# Fitting a minibinder to a helical face and a strand edge

An exposed strand edge and a greasy helical face ask different things of a binder. The strand needs backbone hydrogen bonds in register, while the helices need nonpolar side chains of matching shape, and one small fold must position both. This site, on a YqaJ viral recombinase domain-containing protein from Erysipelotrichaceae, combined the two, with charged residues around its rim.

Target sequence: MKLYESNNEFEFIKLNSREEWLKARETRIGGSEASSLIGINKYQSLRDLWRKKKKGITEEIDNEAIRYGNALEPILREMFRVKHPTMDVQYEENAILYSKKYEYMSYSPDSLIWDGARAGILEIKTSFIRNSEMLRNWDNKIPDNYFVQVLWGLIVTGYEFVDLIAELRFMDGNASIRQYHIERKEVLDDIEYIIVTGHTNWQTYFIGNIEPKIQFEL

Starting 68-residue minibinder: MDDDDDDDDVYIYFDNIILIRKNGGYYWTPSSSSRGSRPRRLDDGLSPDQLAAGKALLDFRYDYPRRR

This is the structural model for those sequences.
């Protein structure tokens, strides 16, 4: 079943370049921004996100970690395919999904999966693990910001599951490839929380044009 | 040869195995291998697709720091 196609849940948009793709992401909240919108991202606050969107700035961060992750992504996708030979892993470069139900939501999947019966999302991550606390966030779970990101994907697509493949790099130069699976039916309460909180914050601050206040962490 | 060249070795943990690139060769071993077990060649017991993907991952880890 072809998954990269507009349907009742989302509009599929394929851009001709990365520059156009980055511009197409400016007007909506994407999966990587979702944890900031709901206020649980330690690296980008709701206020940071608001300022970014109100200024209309398209920021492409070009650093070594981003270049590494982008370069490794097709290899990890192929590793996933080899590990799951009965799954149809589909990929379209420069693709973005616009939610039809939630006008402020978009999602750029690393791949979409047809498993023969159900549709799902593949997310591909790379992470440099500097200490045991960071590693513990990957012990039978994924970091909170990535959890929100992939649930945003389920909200936009209406799909039934997420598979995530991650390369974790360690201080000693070794690496570990990990895989995680999330069923939509097991996270319905989390999805509801994200929808309600995201909508509230979008209406209050972005539609209402109110700058969020700084929240101190002690 | 030179034991100080172990910086060029690549070890990647994946499921219950370790993928290895060492001295231009490609190998794997169980993560909990017993003493005396030697690594198997990557092409021993893997499908052509598994071999290609494992080699690509090992080569990427080896080549990326040296791409400058």
């Amino acid at each position: 079943m072809k998954l990269y196609e507009s349907n009742n849940e989302f509009e599929f948009i394929k851009l001709n370049s990365r520059e156009e793709w980055l511009k197409a992401r400016e007007t909506r909240i994407g999966g990587s921004e979702a944890s900031s919108l709901i206020g649980i991202n330690k690296y980008q606050s709701l206020r940071d996100l608001w300022r970014k969107k109100k200024k209309g700035i398209t920021e492409e961060i070009d650093n070594e970690a981003i270049r590494y992750g982008n370069a490794l992504e097709p290899i990890l996708r192929e590793m996933f395919r080899v590990k799951h030979p009965t799954m149809d892993v589909q990929y379209e470069e420069n693709a973005i999904l616009y939610s039809k139900k939630y006008e402020y939501m978009s999602y750029s999947p690393d791949s979409l999966i047809w498993d023969g019966a159900r549709a799902g999302i593949l997310e591909i991550k790379t992470s440099f693990i500097r200490n045991s606390e960071m590693l513990r966030n990957w012990d039978n779970k994924i970091p909170d910001n990535y959890f929100v990101q992939v649930l945003w994907g389920l909200i936009v697509t209406g799909y039934e599951f997420v598979d995530l493949i991650a390369e974790l790099r360690f201080m000693d130069g070794n690496a570990s490839i990990r895989q995680y699976h999330i069923e939509r039916k097991e996270v319905l309460d989390d999805i509801e929380y994200i929808i309600v909180t995201g909508h509230t914050n979008w209406q209050t601050y972005f539609i209402g044009n109110i700058e969020p206040k700084i929240q101190f962490e002690l | 040869m030179d034991d100080d060249d172990d910086d060029d070795d690549v070890y990647i943990y994946f499921d219950n195995i370790i993928l290895i690139r060492k001295n231009g060769g490609y190998y794997w071993t169980p993560s909990s291998s017993s003493r005396g077990s030697r690594p198997r060649r990557l092409d021993d017991g893997l499908s052509p697709d598994q071999l290609a993907a494992g080699k690509a991952l090992l080569d990427f880890r080896y080549d990326y720091p040296r791409r400058r």

The structures and binding effects described here were computed, so they are plausible estimates and not measurements.

The binder's first strand paired with target Ala175 and Ile177, and its helix lay across the target surface from Glu64 to Val82. Each candidate was built from the running best. Throughout, the residues being replaced are the binder's, and the partners they touched are the target's.

## The paired strand and the helix beside it

The first candidate had phenylalanine in place of strand-pairing Tyr13, serine in place of Asp15, isoleucine in place of Gln50 and glutamine in place of Phe60. Asp15 had formed a salt bridge with Lys83, Gln50 had touched Val82, and Phe60 had covered Tyr68, Ala71, Leu72 and Ile75. This variant was predicted to lose much of its affinity. No reliable pose emerged, though losing both an ion pair and an aromatic contact could explain the drop.

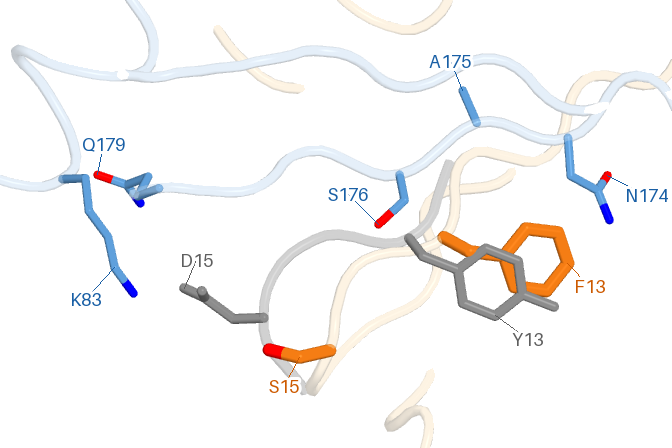
Phenylalanine in place of Tyr13 and serine in place of Asp15, overlaid on the earlier pose near target Lys83 and Ser176, with old side chains gray, new ones orange and target residues blue. Dashes in these pictures mark polar contacts in a single prediction; the text goes by what most predictions agree on, which may be fewer bonds.

Next came methionine in place of Ile12 (against Ala175 and Ile177), methionine in place of Asp49 (grazing Val82), tryptophan in place of Ala53 (against Met79) and arginine in place of Tyr64 (bonded to Glu64 and Tyr68). Our model estimated that these changes sharply diminished binding. It could not place the binder with confidence; perhaps tryptophan overfilled alanine's space.

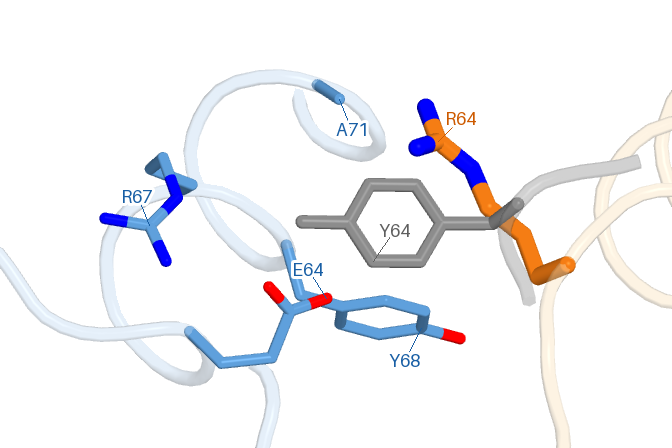
Arginine in place of Tyr64, near target Glu64, Arg67 and Tyr68.

The third candidate put isoleucine in place of Val10, which had no steady partner, and methionine in place of Leu57, which rested on Ile75, Met79 and Ile177. The prediction: a better binder, which became the running best. Met57 kept those contacts and added Leu72 and Glu167, plausibly through its longer, flexible chain. Ile10 made no lasting contact, although an indirect contribution remained possible.

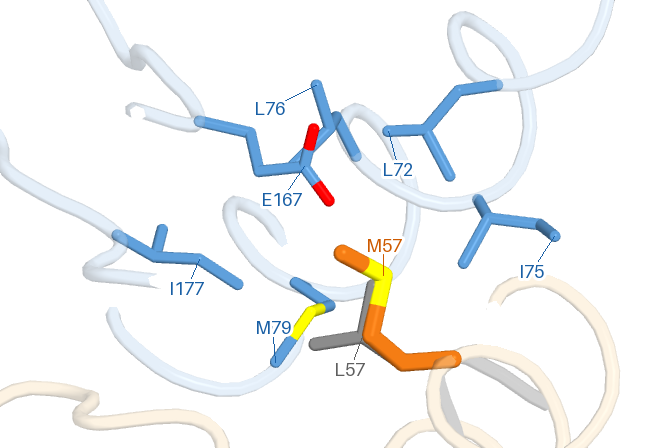
Methionine in place of Leu57, among target Leu72, Ile75, Met79, Glu167 and Ile177.

The fourth used serine in place of Tyr11 and arginine in place of Tyr13, both on the paired strand, with lysine in place of the newly packed Met57 and leucine in place of Tyr64, Glu64's partner. The variant was expected to lose affinity heavily. Its pose was uncertain, but a lysine charge would probably sit poorly in such nonpolar surroundings.

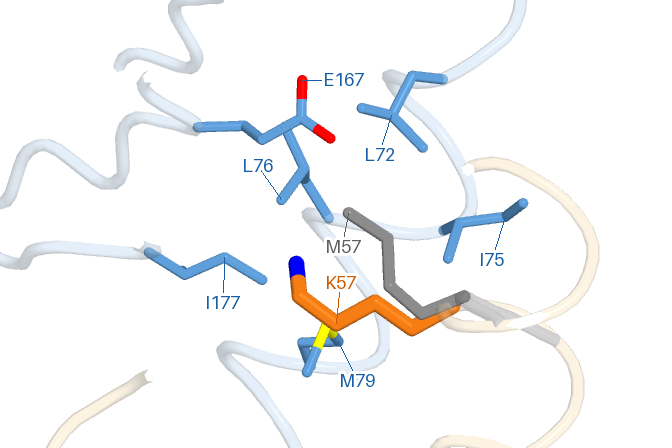
Lysine in place of Met57, overlaid on the earlier pose near target Ile75, Met79 and Ile177.

## The aromatic contacts and their neighbors

Valine in place of Phe14, which touched Met79, Lys83 and Ile177, came with aspartate in place of Tyr64, which touched Glu64 and Tyr68. Our model estimated that binding stayed about the same, so neither was kept. Val14 retained only Ile177 and Asp64 only Tyr68. New contacts, including a hydrogen bond from binder Arg61 to target Tyr68, may have compensated.

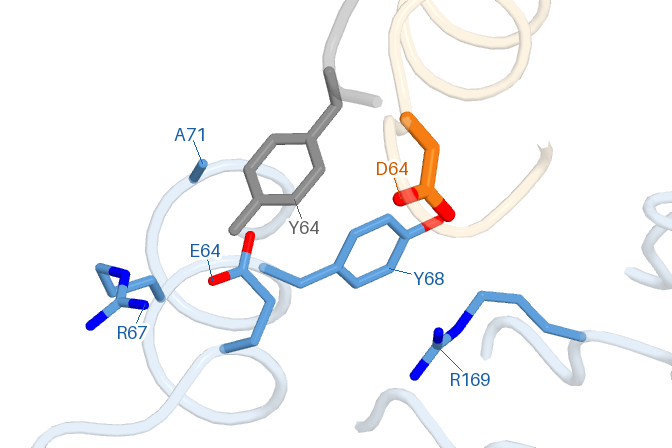
Aspartate in place of Tyr64, near target Glu64, Arg67 and Tyr68.

The sixth candidate restored leucine in place of Met57 and put histidine in place of Phe60, both of which contacted Leu72 and Ile75. The computed result: a much worse binder. His60 kept phenylalanine's partners and hydrogen-bonded to the Tyr68 backbone, but binder Tyr64 lost its bond to that backbone and to Glu64. Leu57 no longer reached Leu72 or Glu167. A polar ring may have suited this greasy patch poorly.

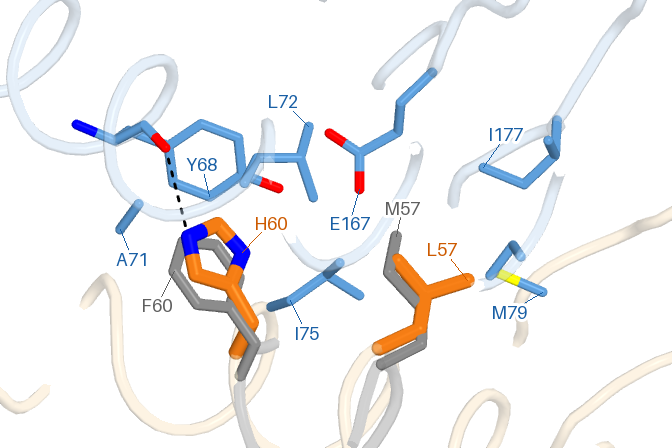
Leucine in place of Met57 and histidine in place of Phe60, near target Tyr68, Leu72 and Ile75.

The seventh had phenylalanine in place of both Ile12 and Tyr13, along the target strand, leucine in place of Asp49, near Val82, and glycine in place of Arg61, which bonded to Glu167 and Gly173. A large loss of affinity was predicted, with no dependable pose. Glycine removed arginine's polar links and may also have loosened the helix.

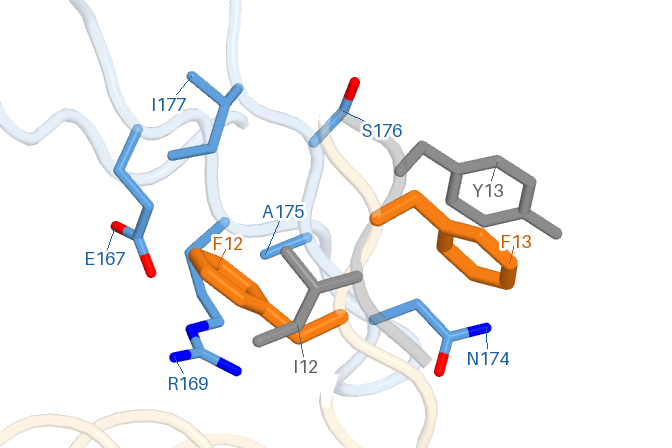
Phenylalanine in place of Ile12 and Tyr13, beside target Ala175, Ser176 and Ile177.

The eighth paired valine in place of Ala53, now barely reaching Met79 and Val82, with leucine in place of Met57, which spanned Leu72 to Ile177. Our model estimated essentially no change in binding, and the running best stood. Val53 packed against Glu78, Met79 and Val82, possibly offsetting leucine's shorter reach. This also pointed to histidine as the sixth candidate's main liability.

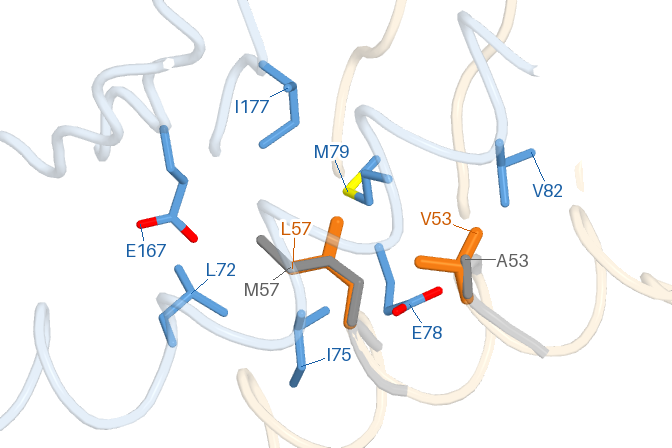
Valine in place of Ala53 and leucine in place of Met57, near target Glu78, Met79 and Val82.

Then came proline in place of Tyr11 and phenylalanine in place of Tyr13 on the paired strand, glycine in place of Asp49 near Val82, and leucine in place of Phe60 over Leu72 and Ile75. The prediction: a far worse binder. No pose was trustworthy, but proline, lacking an amide hydrogen, could have disrupted the strand.

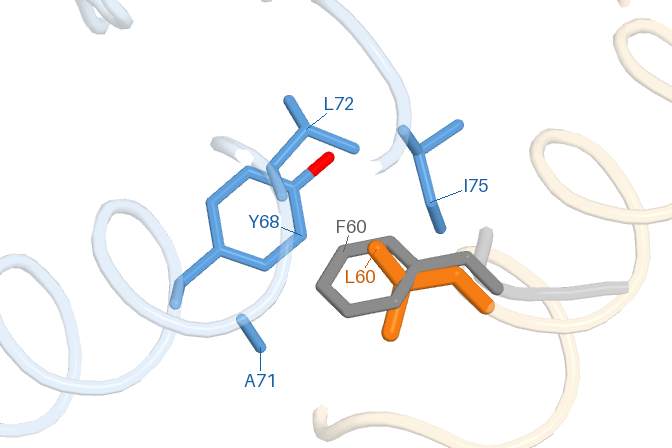
Leucine in place of Phe60, near target Tyr68, Ala71, Leu72 and Ile75.

The tenth combined alanine in place of Asp49, which only brushed Val82, with histidine in place of Phe60, over the nonpolar patch. This variant was predicted to lose substantial affinity. Ala49 remained marginal, while His60 again bonded to the target Tyr68 backbone and binder Tyr64 again lost both hydrogen bonds. The repetition implicated histidine, perhaps as a competitor for that backbone.

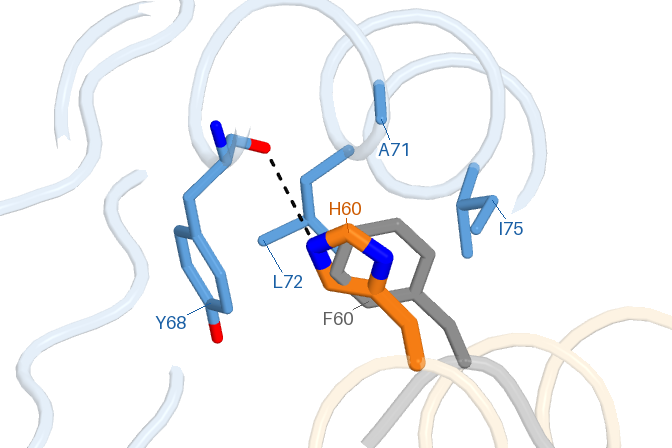
Histidine in place of Phe60, near target Tyr68, Ala71, Leu72 and Ile75.

The eleventh had arginine in place of Tyr11 and phenylalanine in place of Tyr13, both paired with Ala175, plus asparagine in place of Phe60 and methionine in place of Tyr64, both against Tyr68. Our model estimated that binding fell steeply. Without a credible pose, the contacts offered no explanation.

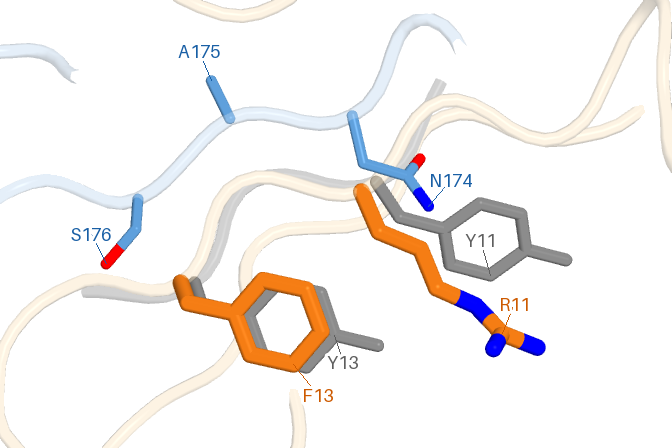
Arginine in place of Tyr11 and phenylalanine in place of Tyr13, beside target Asn174, Ala175 and Ser176.

## The nonpolar patch and its rim

Arginine in place of Ala56, which just reached Ile75, accompanied histidine in place of Phe60, which packed against the same residue. The modelled outcome: a much worse binder. The pose was unresolved, and given histidine's earlier showings, little could be inferred about arginine.

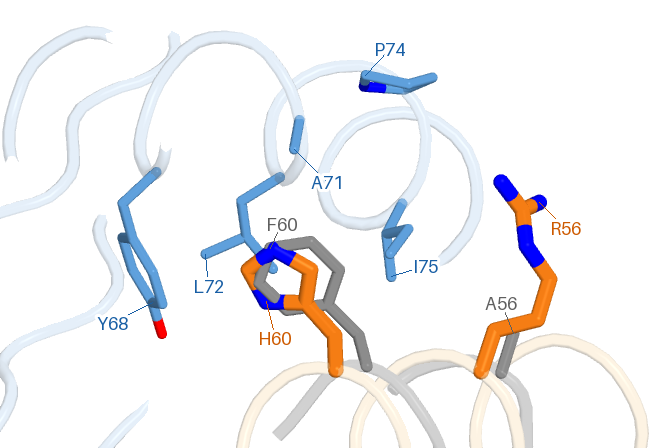
Arginine in place of Ala56 and histidine in place of Phe60, near target Leu72, Pro74 and Ile75.

The thirteenth put glycine in place of Tyr11 (paired with Ala175), leucine in place of Phe14 (against Met79, Lys83 and Ile177), tyrosine in place of Phe60 and phenylalanine in place of Tyr64 (both against Tyr68). It was expected to lose much of its affinity and gave no convincing pose. Glycine may have weakened the strand, or the added hydroxyl may have ill suited the patch.

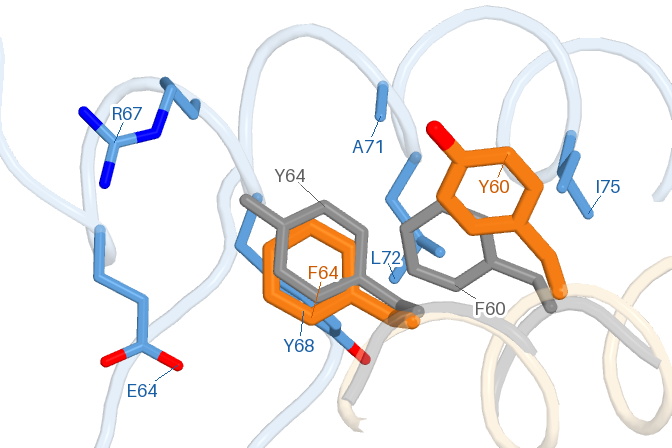
Tyrosine in place of Phe60 and phenylalanine in place of Tyr64, near target Glu64, Tyr68 and Leu72.

The fourteenth used tryptophan in place of Asp15 (bridged to Lys83), tyrosine in place of Asp49 (near Val82), glycine in place of Ala56 (near Ile75) and tyrosine in place of Phe60 (over Leu72). Our model estimated that these greatly diminished binding. Placement was again doubtful, leaving the lost salt bridge and the new hydroxyl at position 60 among the suspects.

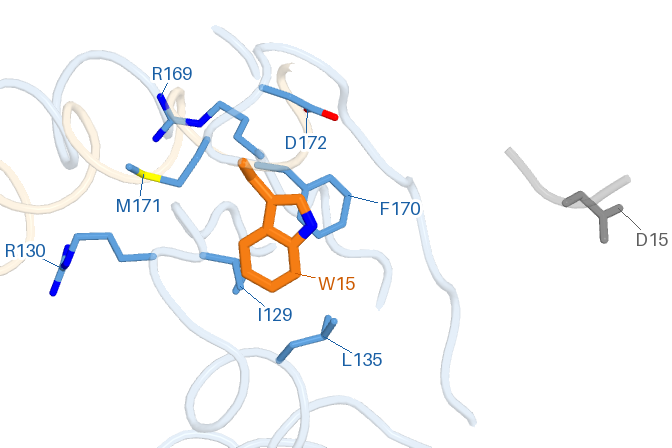
Tryptophan in place of Asp15, overlaid on the earlier pose, with target Arg169, Phe170, Met171 and Asp172.

Another candidate had valine in place of Phe14 (against Met79, Lys83 and Ile177), of Ile18 (no steady partner) and of Ala53 (grazing Met79 and Val82), plus arginine in place of Ala56 (grazing Ile75). The prediction: a better binder, with all four changes carried forward. Val14 held Met79 and Ile177, Val53 engaged Glu78, Met79 and Val82, and Arg56 lay against Ile75, presumably using its aliphatic stem. Fuller packing along the helix was a plausible cause, though no single change could be credited.

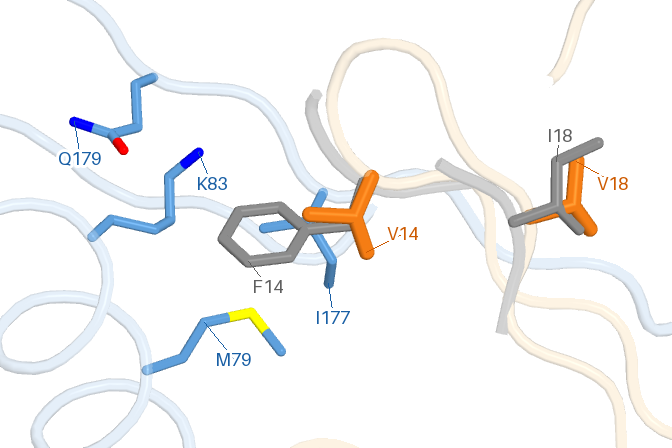
Valine in place of Phe14 and Ile18, with target Met79, Lys83 and Ile177.

The sixteenth had arginine in place of Tyr11 (paired with Ala175), glutamate in place of Phe60 (over the patch), lysine in place of Arg61 (bonded to Gly173) and lysine in place of Arg68 (bridged to Glu64). This variant was predicted to lose considerable affinity. Arg11 preserved the backbone pairing, but Glu60 touched only Leu72 and Ile75, and neither lysine kept its predecessor's bond. A carboxylate against nonpolar side chains was probably costly.

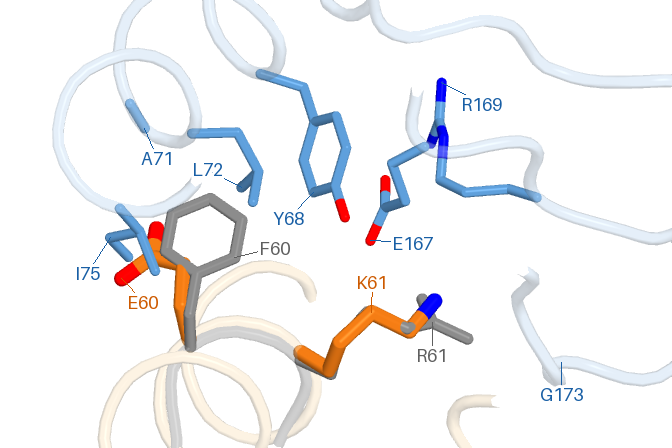
Glutamate in place of Phe60 and lysine in place of Arg61, near target Leu72, Ile75 and Gly173.

## The whole interface

The fifteenth candidate was the overall best, with a confident modelled interface and better predicted binding than the start. It carried Ile10, Val14, Val18, Val53, Arg56 and Met57.

Final sequence: MDDDDDDDDIYIYVDNIVLIRKNGGYYWTPSSSSRGSRPRRLDDGLSPDQLAVGKRMLDFRYDYPRRR

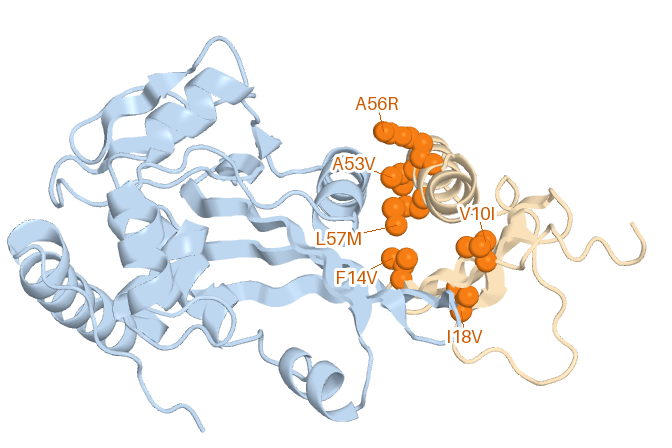
The final complex, with the target pale blue, the binder pale orange and side chains that differ from the start as orange spheres.

The predictions favored a binder strand at positions 11 to 13 paired with target Ala175 and Ile177, beside a helix covering the nonpolar face. Binder Phe60 appeared the least negotiable residue: every candidate replacing it fared far worse, although always alongside other changes. Flexible, nonpolar methionine suited position 57, valine fitted at 53 and sufficed at 14, and arginine was accommodated at 56.

Around the rim, the favored design kept binder Asp15 against target Lys83, binder Arg61 bonded to target Gly173, and binder Tyr64 and Arg68 against target Glu64, though position 64 tolerated aspartate in one combination. The predictions argued against polar or charged groups at 60 and, more tentatively, against lysine at 57, great bulk at 53, and proline or glycine in the paired strand.